Q: The target is a SnoaL-like domain-containing protein from Actinosynnema.

Target sequence: MSDNNGVALQTALAHFQAVQGRDMDAAAALTSEEVVLKAPTGESTGKAGLQGFWSRFLTHTTELRLLEAYGDDEGALLLQEATTTPDVVMTFAEHLTVTDGKITAATYVFDPRAFIAARAAEAQAAAKG

Starting minibinder: SEEDYDRFYKEQFNYSPEDYEEVRRIVREVARENGLGEFSEYIVFLALLIFKFRSKSKGKPKARKKVRNFLRRIFRR

Here is the predicted structure of the unmutated complex.
Amino acid sequence: MSDNNGVALQTALAHFQAVQGRDMDAAAALTSEEVVLKAPTGESTGKAGLQGFWSRFLTHTTELRLLEAYGDDEGALLLQEATTTPDVVMTFAEHLTVTDGKITAATYVFDPRAFIAARAAEAQAAAKG
Amino acid sequence: SEEDYDRFYKEQFNYSPEDYEEVRRIVREVARENGLGEFSEYIVFLALLIFKFRSKSKGKPKARKKVRNFLRRIFRR
Repeated sequence: MSDNNGVALQTALAHFQAVQGRDMDAAAALTSEEVVLKAPTGESTGKAGLQGFWSRFLTHTTELRLLEAYGDDEGALLLQEATTTPDVVMTFAEHLTVTDGKITAATYVFDPRAFIAARAAEAQAAAKG
Repeated sequence: SEEDYDRFYKEQFNYSPEDYEEVRRIVREVARENGLGEFSEYIVFLALLIFKFRSKSKGKPKARKKVRNFLRRIFRR
């Protein structure tokens, strides 16, 4: 109840559900054309950048879970947990700004080192055959 | 680099230095309760974000409690 009262929070939850269900079109429909992505690994502007970010991440993800969600009419913070291949659990935060019912900014807090190490290990294993 | 990631987080979020240090103390306390001698600064920023959002809606005492509960879940053995 108390933590789920805002338009931004509801938009963020809908976006999470779309991503969790791997419905990238539904996720993109919730974002503005000029949505800004900021992450420790890079920045982009536009729906394609944010959609690509999630699509690439989900290629390596076996399960995505929502731990906590906070927000109001302007912004939302979603704490998430992903099980990624080969078996790395990542906890991360997603901060979203919402204007006129669309996500206009997405900022991510995570430790990219574990994810990068897992990708390197998978590439090394694939090279061995 | 870790320094570059740390600078990124500090630049993205407007936060009180006092709140940052308080949250960092809580992270250290819960990490020690779970047998961890060290922790990455990104976990401090995760906790700080929880603290900030929960403090806004529920006040600092409840925010501290929420942060501790989240950390115990994350540090669970």

A: Every structure and outcome here is a computational prediction, not a measurement.

Q: The first design is p.Phe8Tyr/p.Gly37Pro/p.Val67Ile. Binder Phe8 rests on target Lys38, Ala39 and Pro40, while Gly37 and Val67 make no steady contact. Is it worth synthesizing for tighter binding?

A: Probably not; predicted binding looks unchanged. Tyr8 keeps that packing and hydrogen bonds to the backbone of target Lys38 and Ala39, without net benefit. Pro37 and Ile67 stay off the interface.

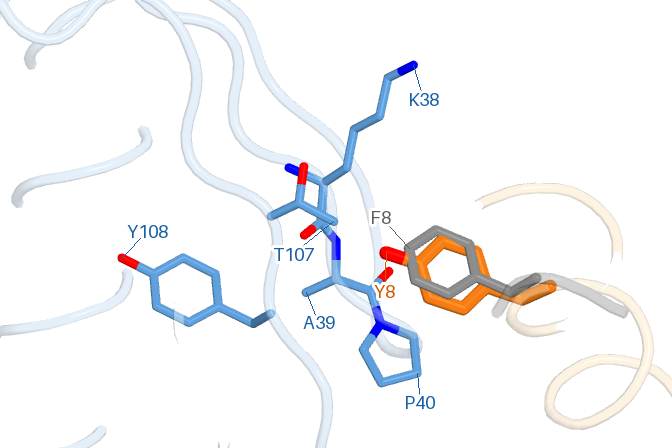
Binder p.Phe8Tyr beside target Lys38, Ala39 and Pro40, with the old side chain gray, the new one orange and target residues blue. Throughout, dashed lines are the polar contacts of just the one model drawn; a bond that most other predictions lack is treated as absent in the text.

Q: Binder Phe53 packs against target Tyr70, Leu77 and His95, and Arg54 and Lys66 form salt bridges with target Asp3 and Glu68. Does p.Phe53Ile/p.Arg54Tyr/p.Lys66Met reduce binding?

A: Yes, it is predicted to. Ile53 reaches only target His95, while Tyr54 and Met66 trade their salt bridges for packing on target Tyr70. Losing either the broad ring or the charges could be responsible.

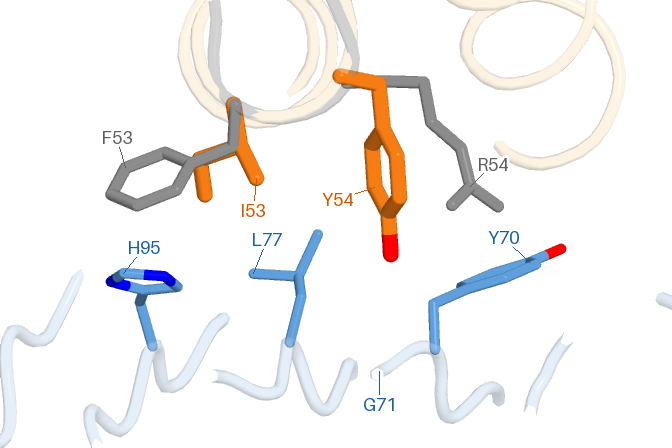
Binder p.Phe53Ile/p.Arg54Tyr near target Tyr70, Leu77 and His95, with the old binder overlaid on the new pose.

Q: Binder Ser57 grazes target Asp3, and Ile74 touches target Thr91. Would p.Ser57Leu/p.Ile74Val be a gain or a loss?

A: Neither, by the prediction. Leu57 reaches target Asn4 and Tyr70, and the smaller Val74 still meets Thr91, so both positions seem to have some latitude.

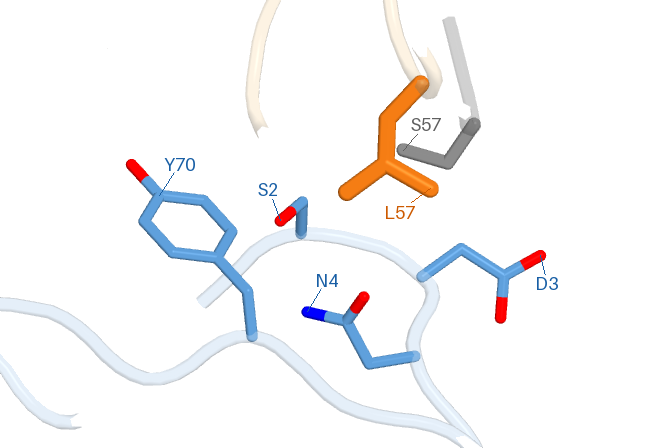
Binder p.Ser57Leu beside target Asp3, Asn4 and Tyr70.

Q: Besides Phe8, p.Phe8Glu/p.Lys56His/p.Lys58Ser replaces binder Lys56, which pairs with target Asp72, and Lys58, which skims target Asp3. Is it an improvement or a regression over the baseline, the best design so far?

A: A predicted regression. Glu8 pairs with target Lys38 but sits near the like-charged Glu43, and His56 and Ser58 make no steady contact. Binder Tyr5 and Tyr9 also lose contacts, suggesting that helix 1 loosens without the ring at 8.

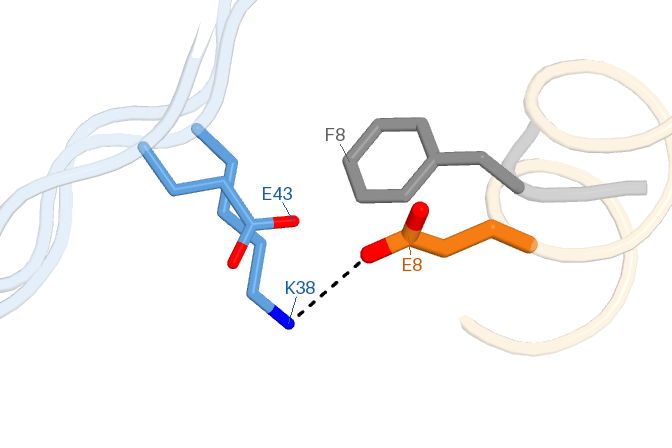
Binder p.Phe8Glu with target Lys38 and Glu43, the old binder overlaid on the new pose.

Q: In helix 3, binder Leu46 contacts target Phe92, Ala93 and Val109, Leu49 contacts target Leu77 and Val109, and Arg54 pairs with target Asp3. Does p.Leu46Phe/p.Leu49Ser/p.Arg54Lys merit synthesis?

A: Probably not; computed binding is about level. Phe46 adds target Leu79 and Thr91, Ser49 gives up Val109 but hydrogen bonds to His95, and Lys54 moves to Tyr70. Gains and losses may cancel.

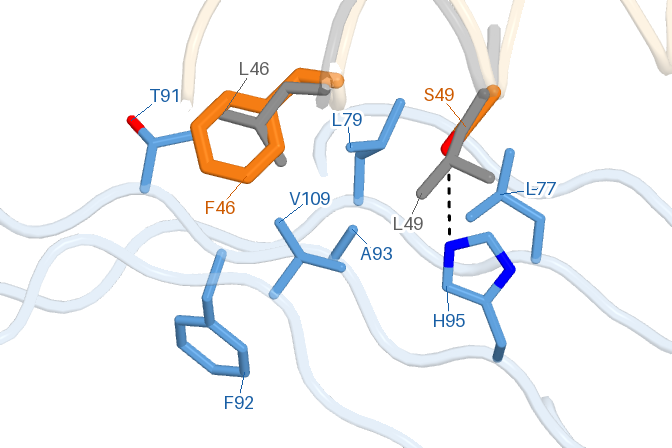
Binder p.Leu46Phe/p.Leu49Ser among target Leu77, Leu79, Phe92, His95 and Val109.

Q: Does p.Phe8Tyr/p.Leu46Met, at the binder sites facing target Pro40 and Phe92, weaken binding?

A: No, predicted binding increases, and this becomes the baseline. Tyr8 hydrogen bonds to the backbone of target Lys38, Ala39 and Tyr108, while Met46 exchanges target Ala93 for Thr91. Tyr8 brought no gain with its earlier companions, so it cannot take sole credit.

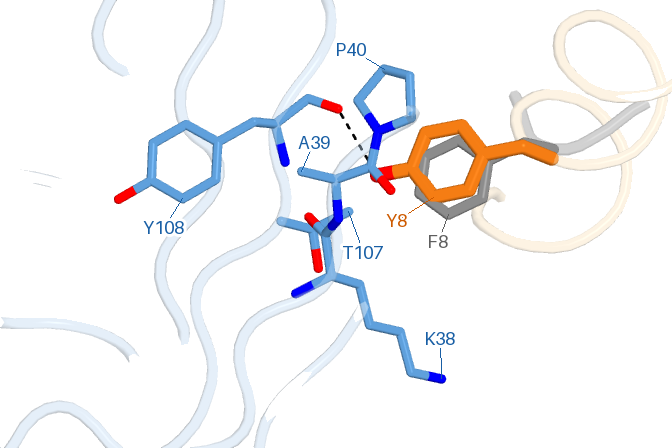
Binder p.Phe8Tyr beside target Lys38, Ala39, Pro40 and Tyr108.

Q: Binder Gln12 touches target Thr107, Tyr15 has no steady partner, and Met46 lies on target Thr91, Phe92 and Val109. Is p.Gln12Leu/p.Tyr15Phe/p.Met46Ile a gain or a loss?

A: A predicted gain, and all three substitutions carry forward. Ile46 adds target Ala93, Leu12 makes only glancing contact, and Phe15 has no steady partner. Binder Tyr8 gives up its bonds to target Lys38 and Tyr108 for one to Glu43, and binder Tyr9 takes over the Tyr108 backbone. Branched isoleucine may fit this largely hydrophobic strand surface more snugly.

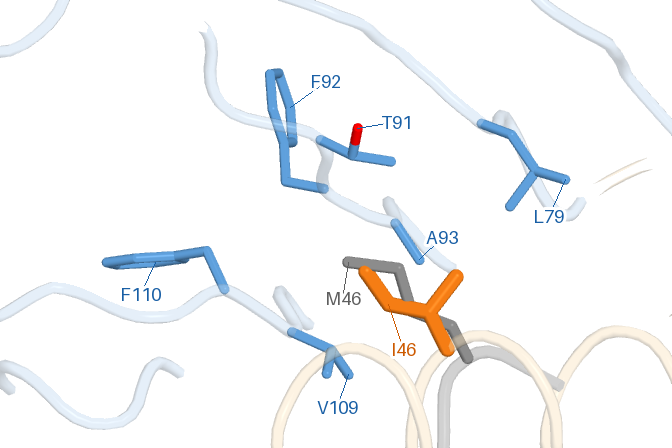
Binder p.Met46Ile against target Thr91, Phe92, Ala93 and Val109.

Q: Binder Ile46 sits on that surface, Phe70 on target Leu67 and Leu79, and Arg77 brushes target Glu81. Is p.Ile46Leu/p.Phe70Tyr/p.Arg77Tyr an improvement or a regression?

A: A large predicted regression. Leu46 keeps the same partners, Tyr70 retains only target Leu79, and Tyr77 meets target Val89. A hydroxyl may be unwelcome beside the target's leucines, but the contacts hardly explain so steep a drop.

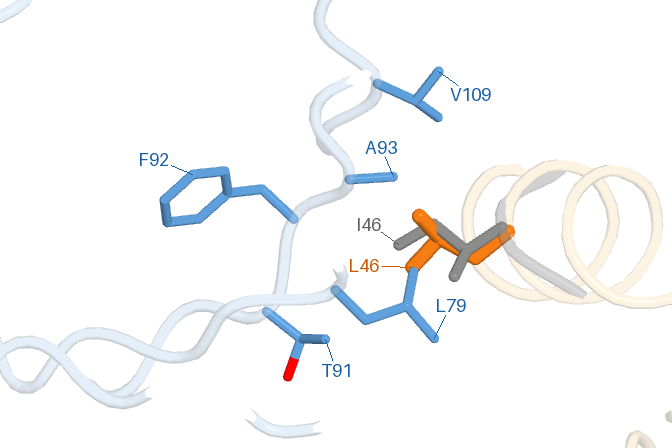
Binder p.Ile46Leu against target Thr91, Phe92, Ala93 and Val109.

Q: Binder Phe13 covers target Thr107 and Val109, while Phe53 and Arg54 share target Tyr70. Is p.Phe13Leu/p.Phe53Arg/p.Arg54Tyr worth making?

A: No, it is expected to bind worse. Leu13 loses target Thr107, and Tyr54 stays on Tyr70. Arg53 forms a salt bridge with target Asp72 but leaves Leu77 and His95, so a charge pair seems a poor exchange for aromatic packing.

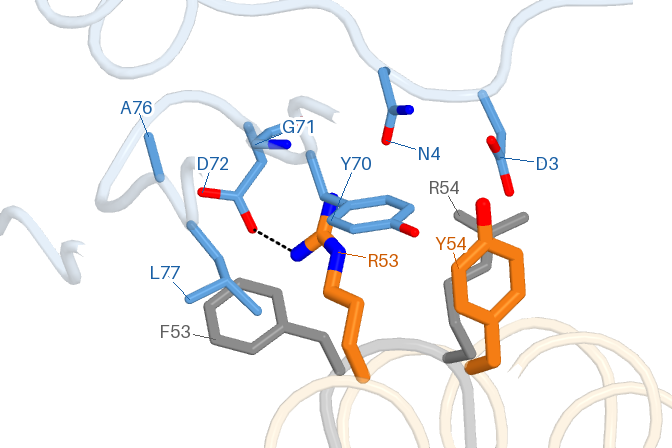
Binder p.Phe53Arg/p.Arg54Tyr near target Tyr70, Gly71, Asp72 and Leu77.

Q: Binder Arg73 hydrogen bonds to the backbone of target Leu67, and Ile74, like Ile46, touches target Thr91. Does p.Ile46Leu/p.Arg73Pro/p.Ile74His reduce binding?

A: Yes, sharply in the prediction, which cannot place the binder reliably. Proline lacks a backbone NH and may disrupt helix 4. Leu46 is a less likely culprit, since the starting design carries it.

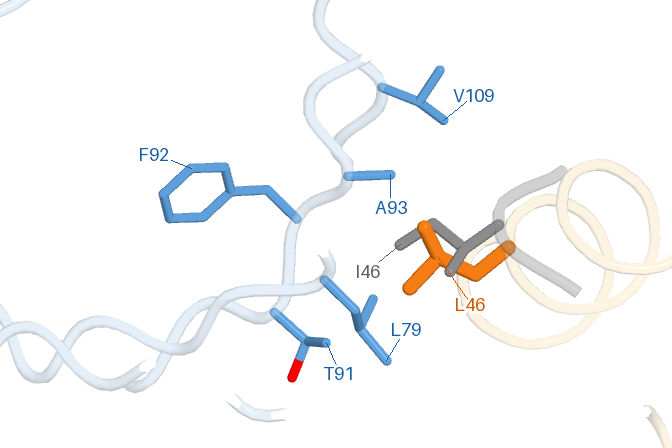
Binder p.Ile46Leu with target Leu79, Thr91, Phe92, Ala93 and Val109.

Q: Binder Phe13 and Ile46 both contact target Val109, and Ile50 contacts target Leu79. Would p.Phe13Gln/p.Ile46Trp/p.Ile50Asn be a gain or a loss?

A: A large predicted loss, with no trustworthy binding arrangement. Two amides replace hydrophobic contacts, and tryptophan may be too bulky even for a site that accepts phenylalanine.

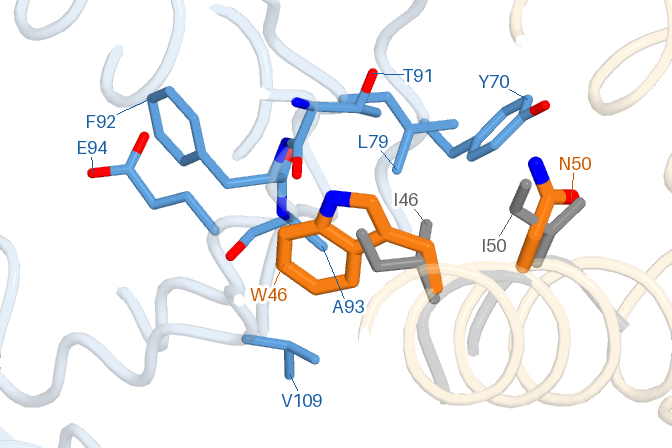
Binder p.Ile46Trp/p.Ile50Asn overlaid on the baseline pose, near target Leu79, Phe92 and Val109.

Q: Binder Glu2 pairs with target Arg113, Ile46 meets target Phe92 and Val109, and Leu49 meets target Leu77 and Val109. Does p.Glu2Met/p.Ile46Gln/p.Leu49Lys improve on the baseline or fall behind?

A: It falls far behind in predicted binding, and its placement is uncertain. Burying an amide and a charge against hydrophobic residues is probably costly, although the small, polar Ser49 is tolerated alongside Phe46.

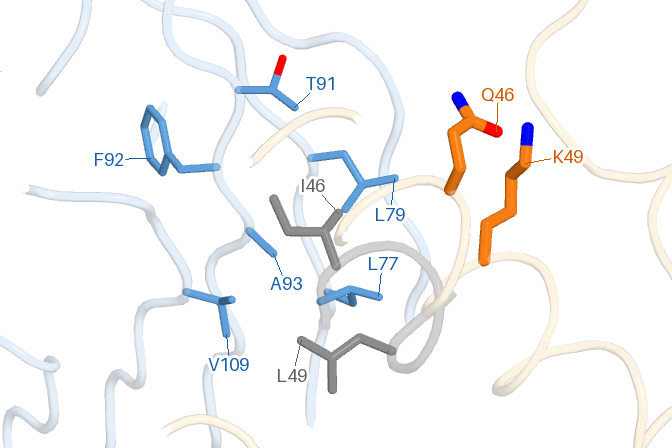
Binder p.Ile46Gln/p.Leu49Lys overlaid on the baseline pose, near target Leu77, Phe92 and Val109.

Q: Binder loop residue Ser40 hydrogen bonds to target Asp111, and Phe70 rests on target Leu67 and Leu79. Should I synthesize p.Ser40Gln/p.Phe70Ile?

A: No, its predicted binding is weaker. The binder sits differently, Gln40 has no steady partner, and Ile70 keeps only target Leu79. Either lost contact might have helped to orient it.

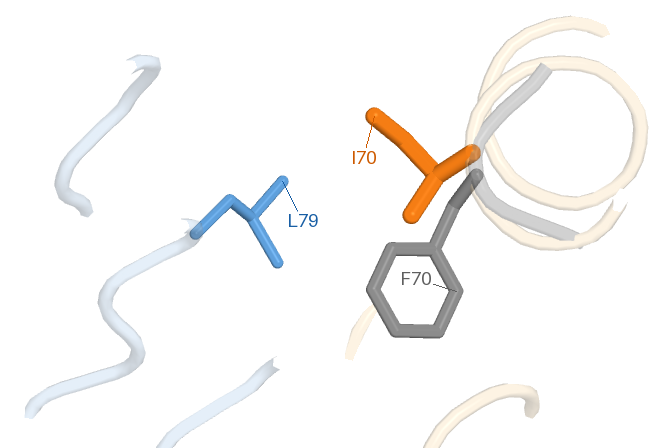
Binder p.Phe70Ile beside target Leu79, with the old binder overlaid on the new pose.

Q: Binder Phe53 spans target Tyr70, Leu77 and His95, Arg54 leans on Tyr70, and Arg77 lies near target Glu81. Does p.Phe53Met/p.Arg54Tyr/p.Arg77Glu lower binding?

A: Yes, predicted binding falls steeply. Met53 only skims the ring's former partners, Tyr54 keeps target Tyr70, and Glu77 has no steady contact. Thinner packing and an acid near target Glu81 may both contribute.

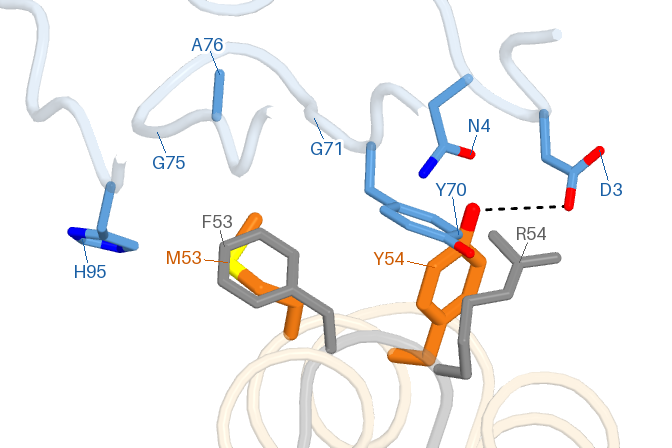
Binder p.Phe53Met/p.Arg54Tyr near target Tyr70, Gly71 and His95.

Q: Binder Tyr5 packs against target Pro40 and Pro112, Lys10 has no steady partner, and Arg73 holds target Leu67. Is p.Tyr5Gln/p.Lys10Met/p.Arg73Lys a gain or a loss?

A: A predicted gain, giving a new baseline. Gln5 and Met10 make no steady contact, but Lys73 forms a salt bridge with target Glu68. Binder Arg77 now pairs with target Glu81 and hydrogen bonds to Thr91. Better charge pairing may outweigh the packing lost along helix 1.

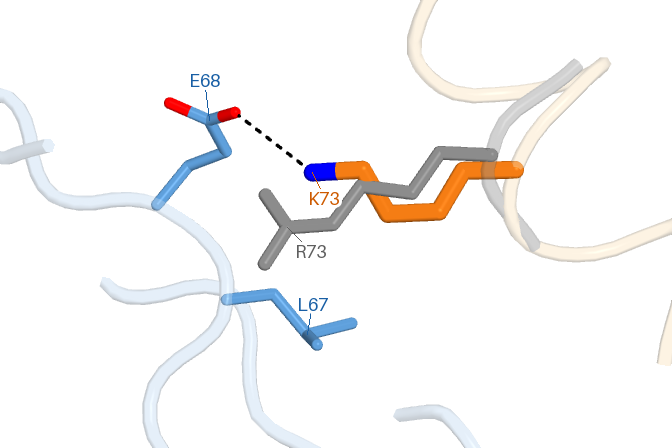
Binder p.Arg73Lys with target Leu67 and Glu68.

Q: Binder Tyr42 lies on target Phe110, Asp111 and Pro112, and Arg77 has those new bonds. Is p.Tyr42Met/p.Arg77Gln an improvement or a regression?

A: A large computed regression. Met42 exchanges target Pro112 for Pro40, while Gln77 loses both Glu81 and Thr91. The missing positive charge is the likelier cause, though it is not isolated.

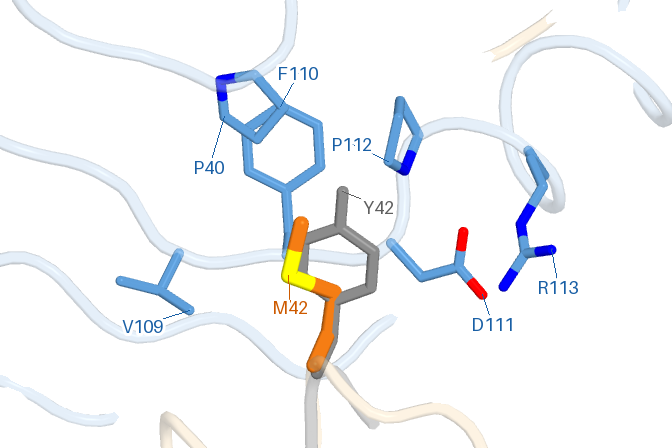
Binder p.Tyr42Met near target Pro40, Phe110, Asp111 and Pro112.

Q: Binder Ile50 touches target Leu79, and Phe53 covers target Tyr70, Ala76, Leu77 and His95. Is p.Ile50Leu/p.Phe53Pro worth synthesizing?

A: No, it is predicted to bind less well. Leu50 adds target Tyr70, but Pro53 has no steady contact, and the salt bridges from binder Lys56 and Lys66 vanish. Proline removes the aromatic ring and may distort helix 3.

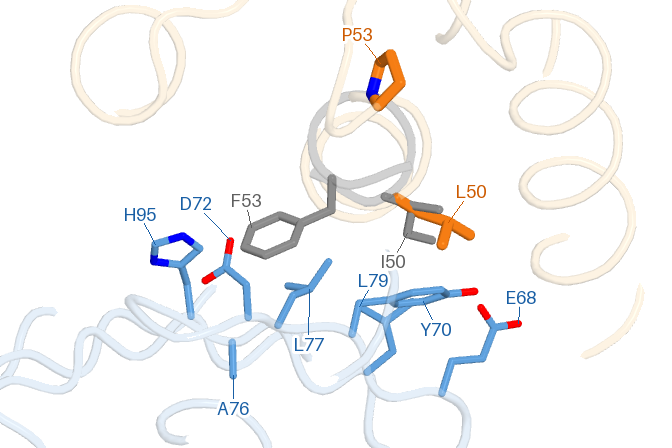
Binder p.Ile50Leu/p.Phe53Pro among target Tyr70, Leu77, Leu79 and His95.

Q: Binder Phe13 contacts target His95, Thr107 and Val109, and Tyr42 contacts target Phe110 to Pro112. Does p.Phe13Tyr/p.Tyr42Ser reduce binding?

A: No, predicted binding holds, and the baseline stays. Tyr13 gives up target Val109 but hydrogen bonds to His95, and Ser42 still touches Phe110 and Asp111. Position 42 apparently can do without a ring, at least alongside Tyr13.

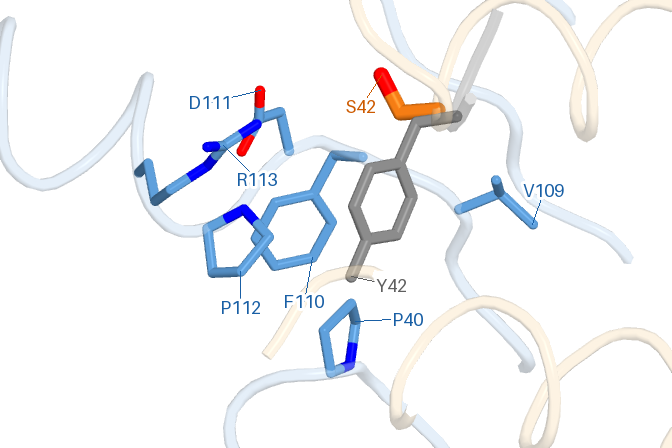
Binder p.Tyr42Ser near target Phe110, Asp111 and Pro112.

Q: Which design is best overall?

A: The one carrying p.Tyr5Gln/p.Phe8Tyr/p.Lys10Met/p.Gln12Leu/p.Tyr15Phe/p.Leu46Ile/p.Arg73Lys. It is predicted to bind far better than the start, with a confidently modelled interface.

Final sequence: SEEDQDRYYMELFNFSPEDYEEVRRIVREVARENGLGEFSEYIVFIALLIFKFRSKSKGKPKARKKVRNFLRKIFRR

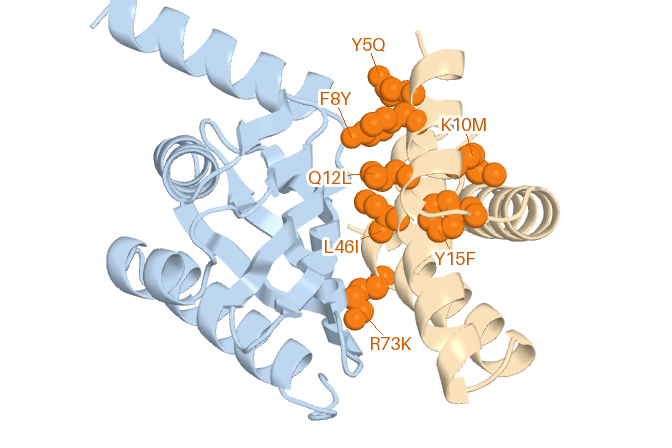
The final complex, with the target pale blue, the binder pale orange and side chains that differ from the start as orange spheres.

Q: What does this target want from a binder?

A: The predictions favor hydrophobic coverage of its strands: binder Ile46 on target Phe92, Ala93 and Val109, Leu49 on target Leu77, and Ile50 and Phe70 on target Leu79. They also favor Phe53 across target Tyr70, Leu77 and His95, an aromatic residue at binder 13, and binder Tyr8 and Tyr9 bonding to target Glu43 and the Tyr108 backbone.

Around that core, they favor binder Ser40 by target Asp111 and positive charges facing the target's acids: Lys56 at Asp72, Lys66 and Lys73 at Glu68, and Arg77 at Glu81.

Because the substitutions come in groups, the cautions are inferences. The predictions argue against replacing binder Phe53, Phe70 or Arg77, and against proline within the contact helices, an acid at 8, lysine at 49, tryptophan at 46, and amides at 13, 46 or 50.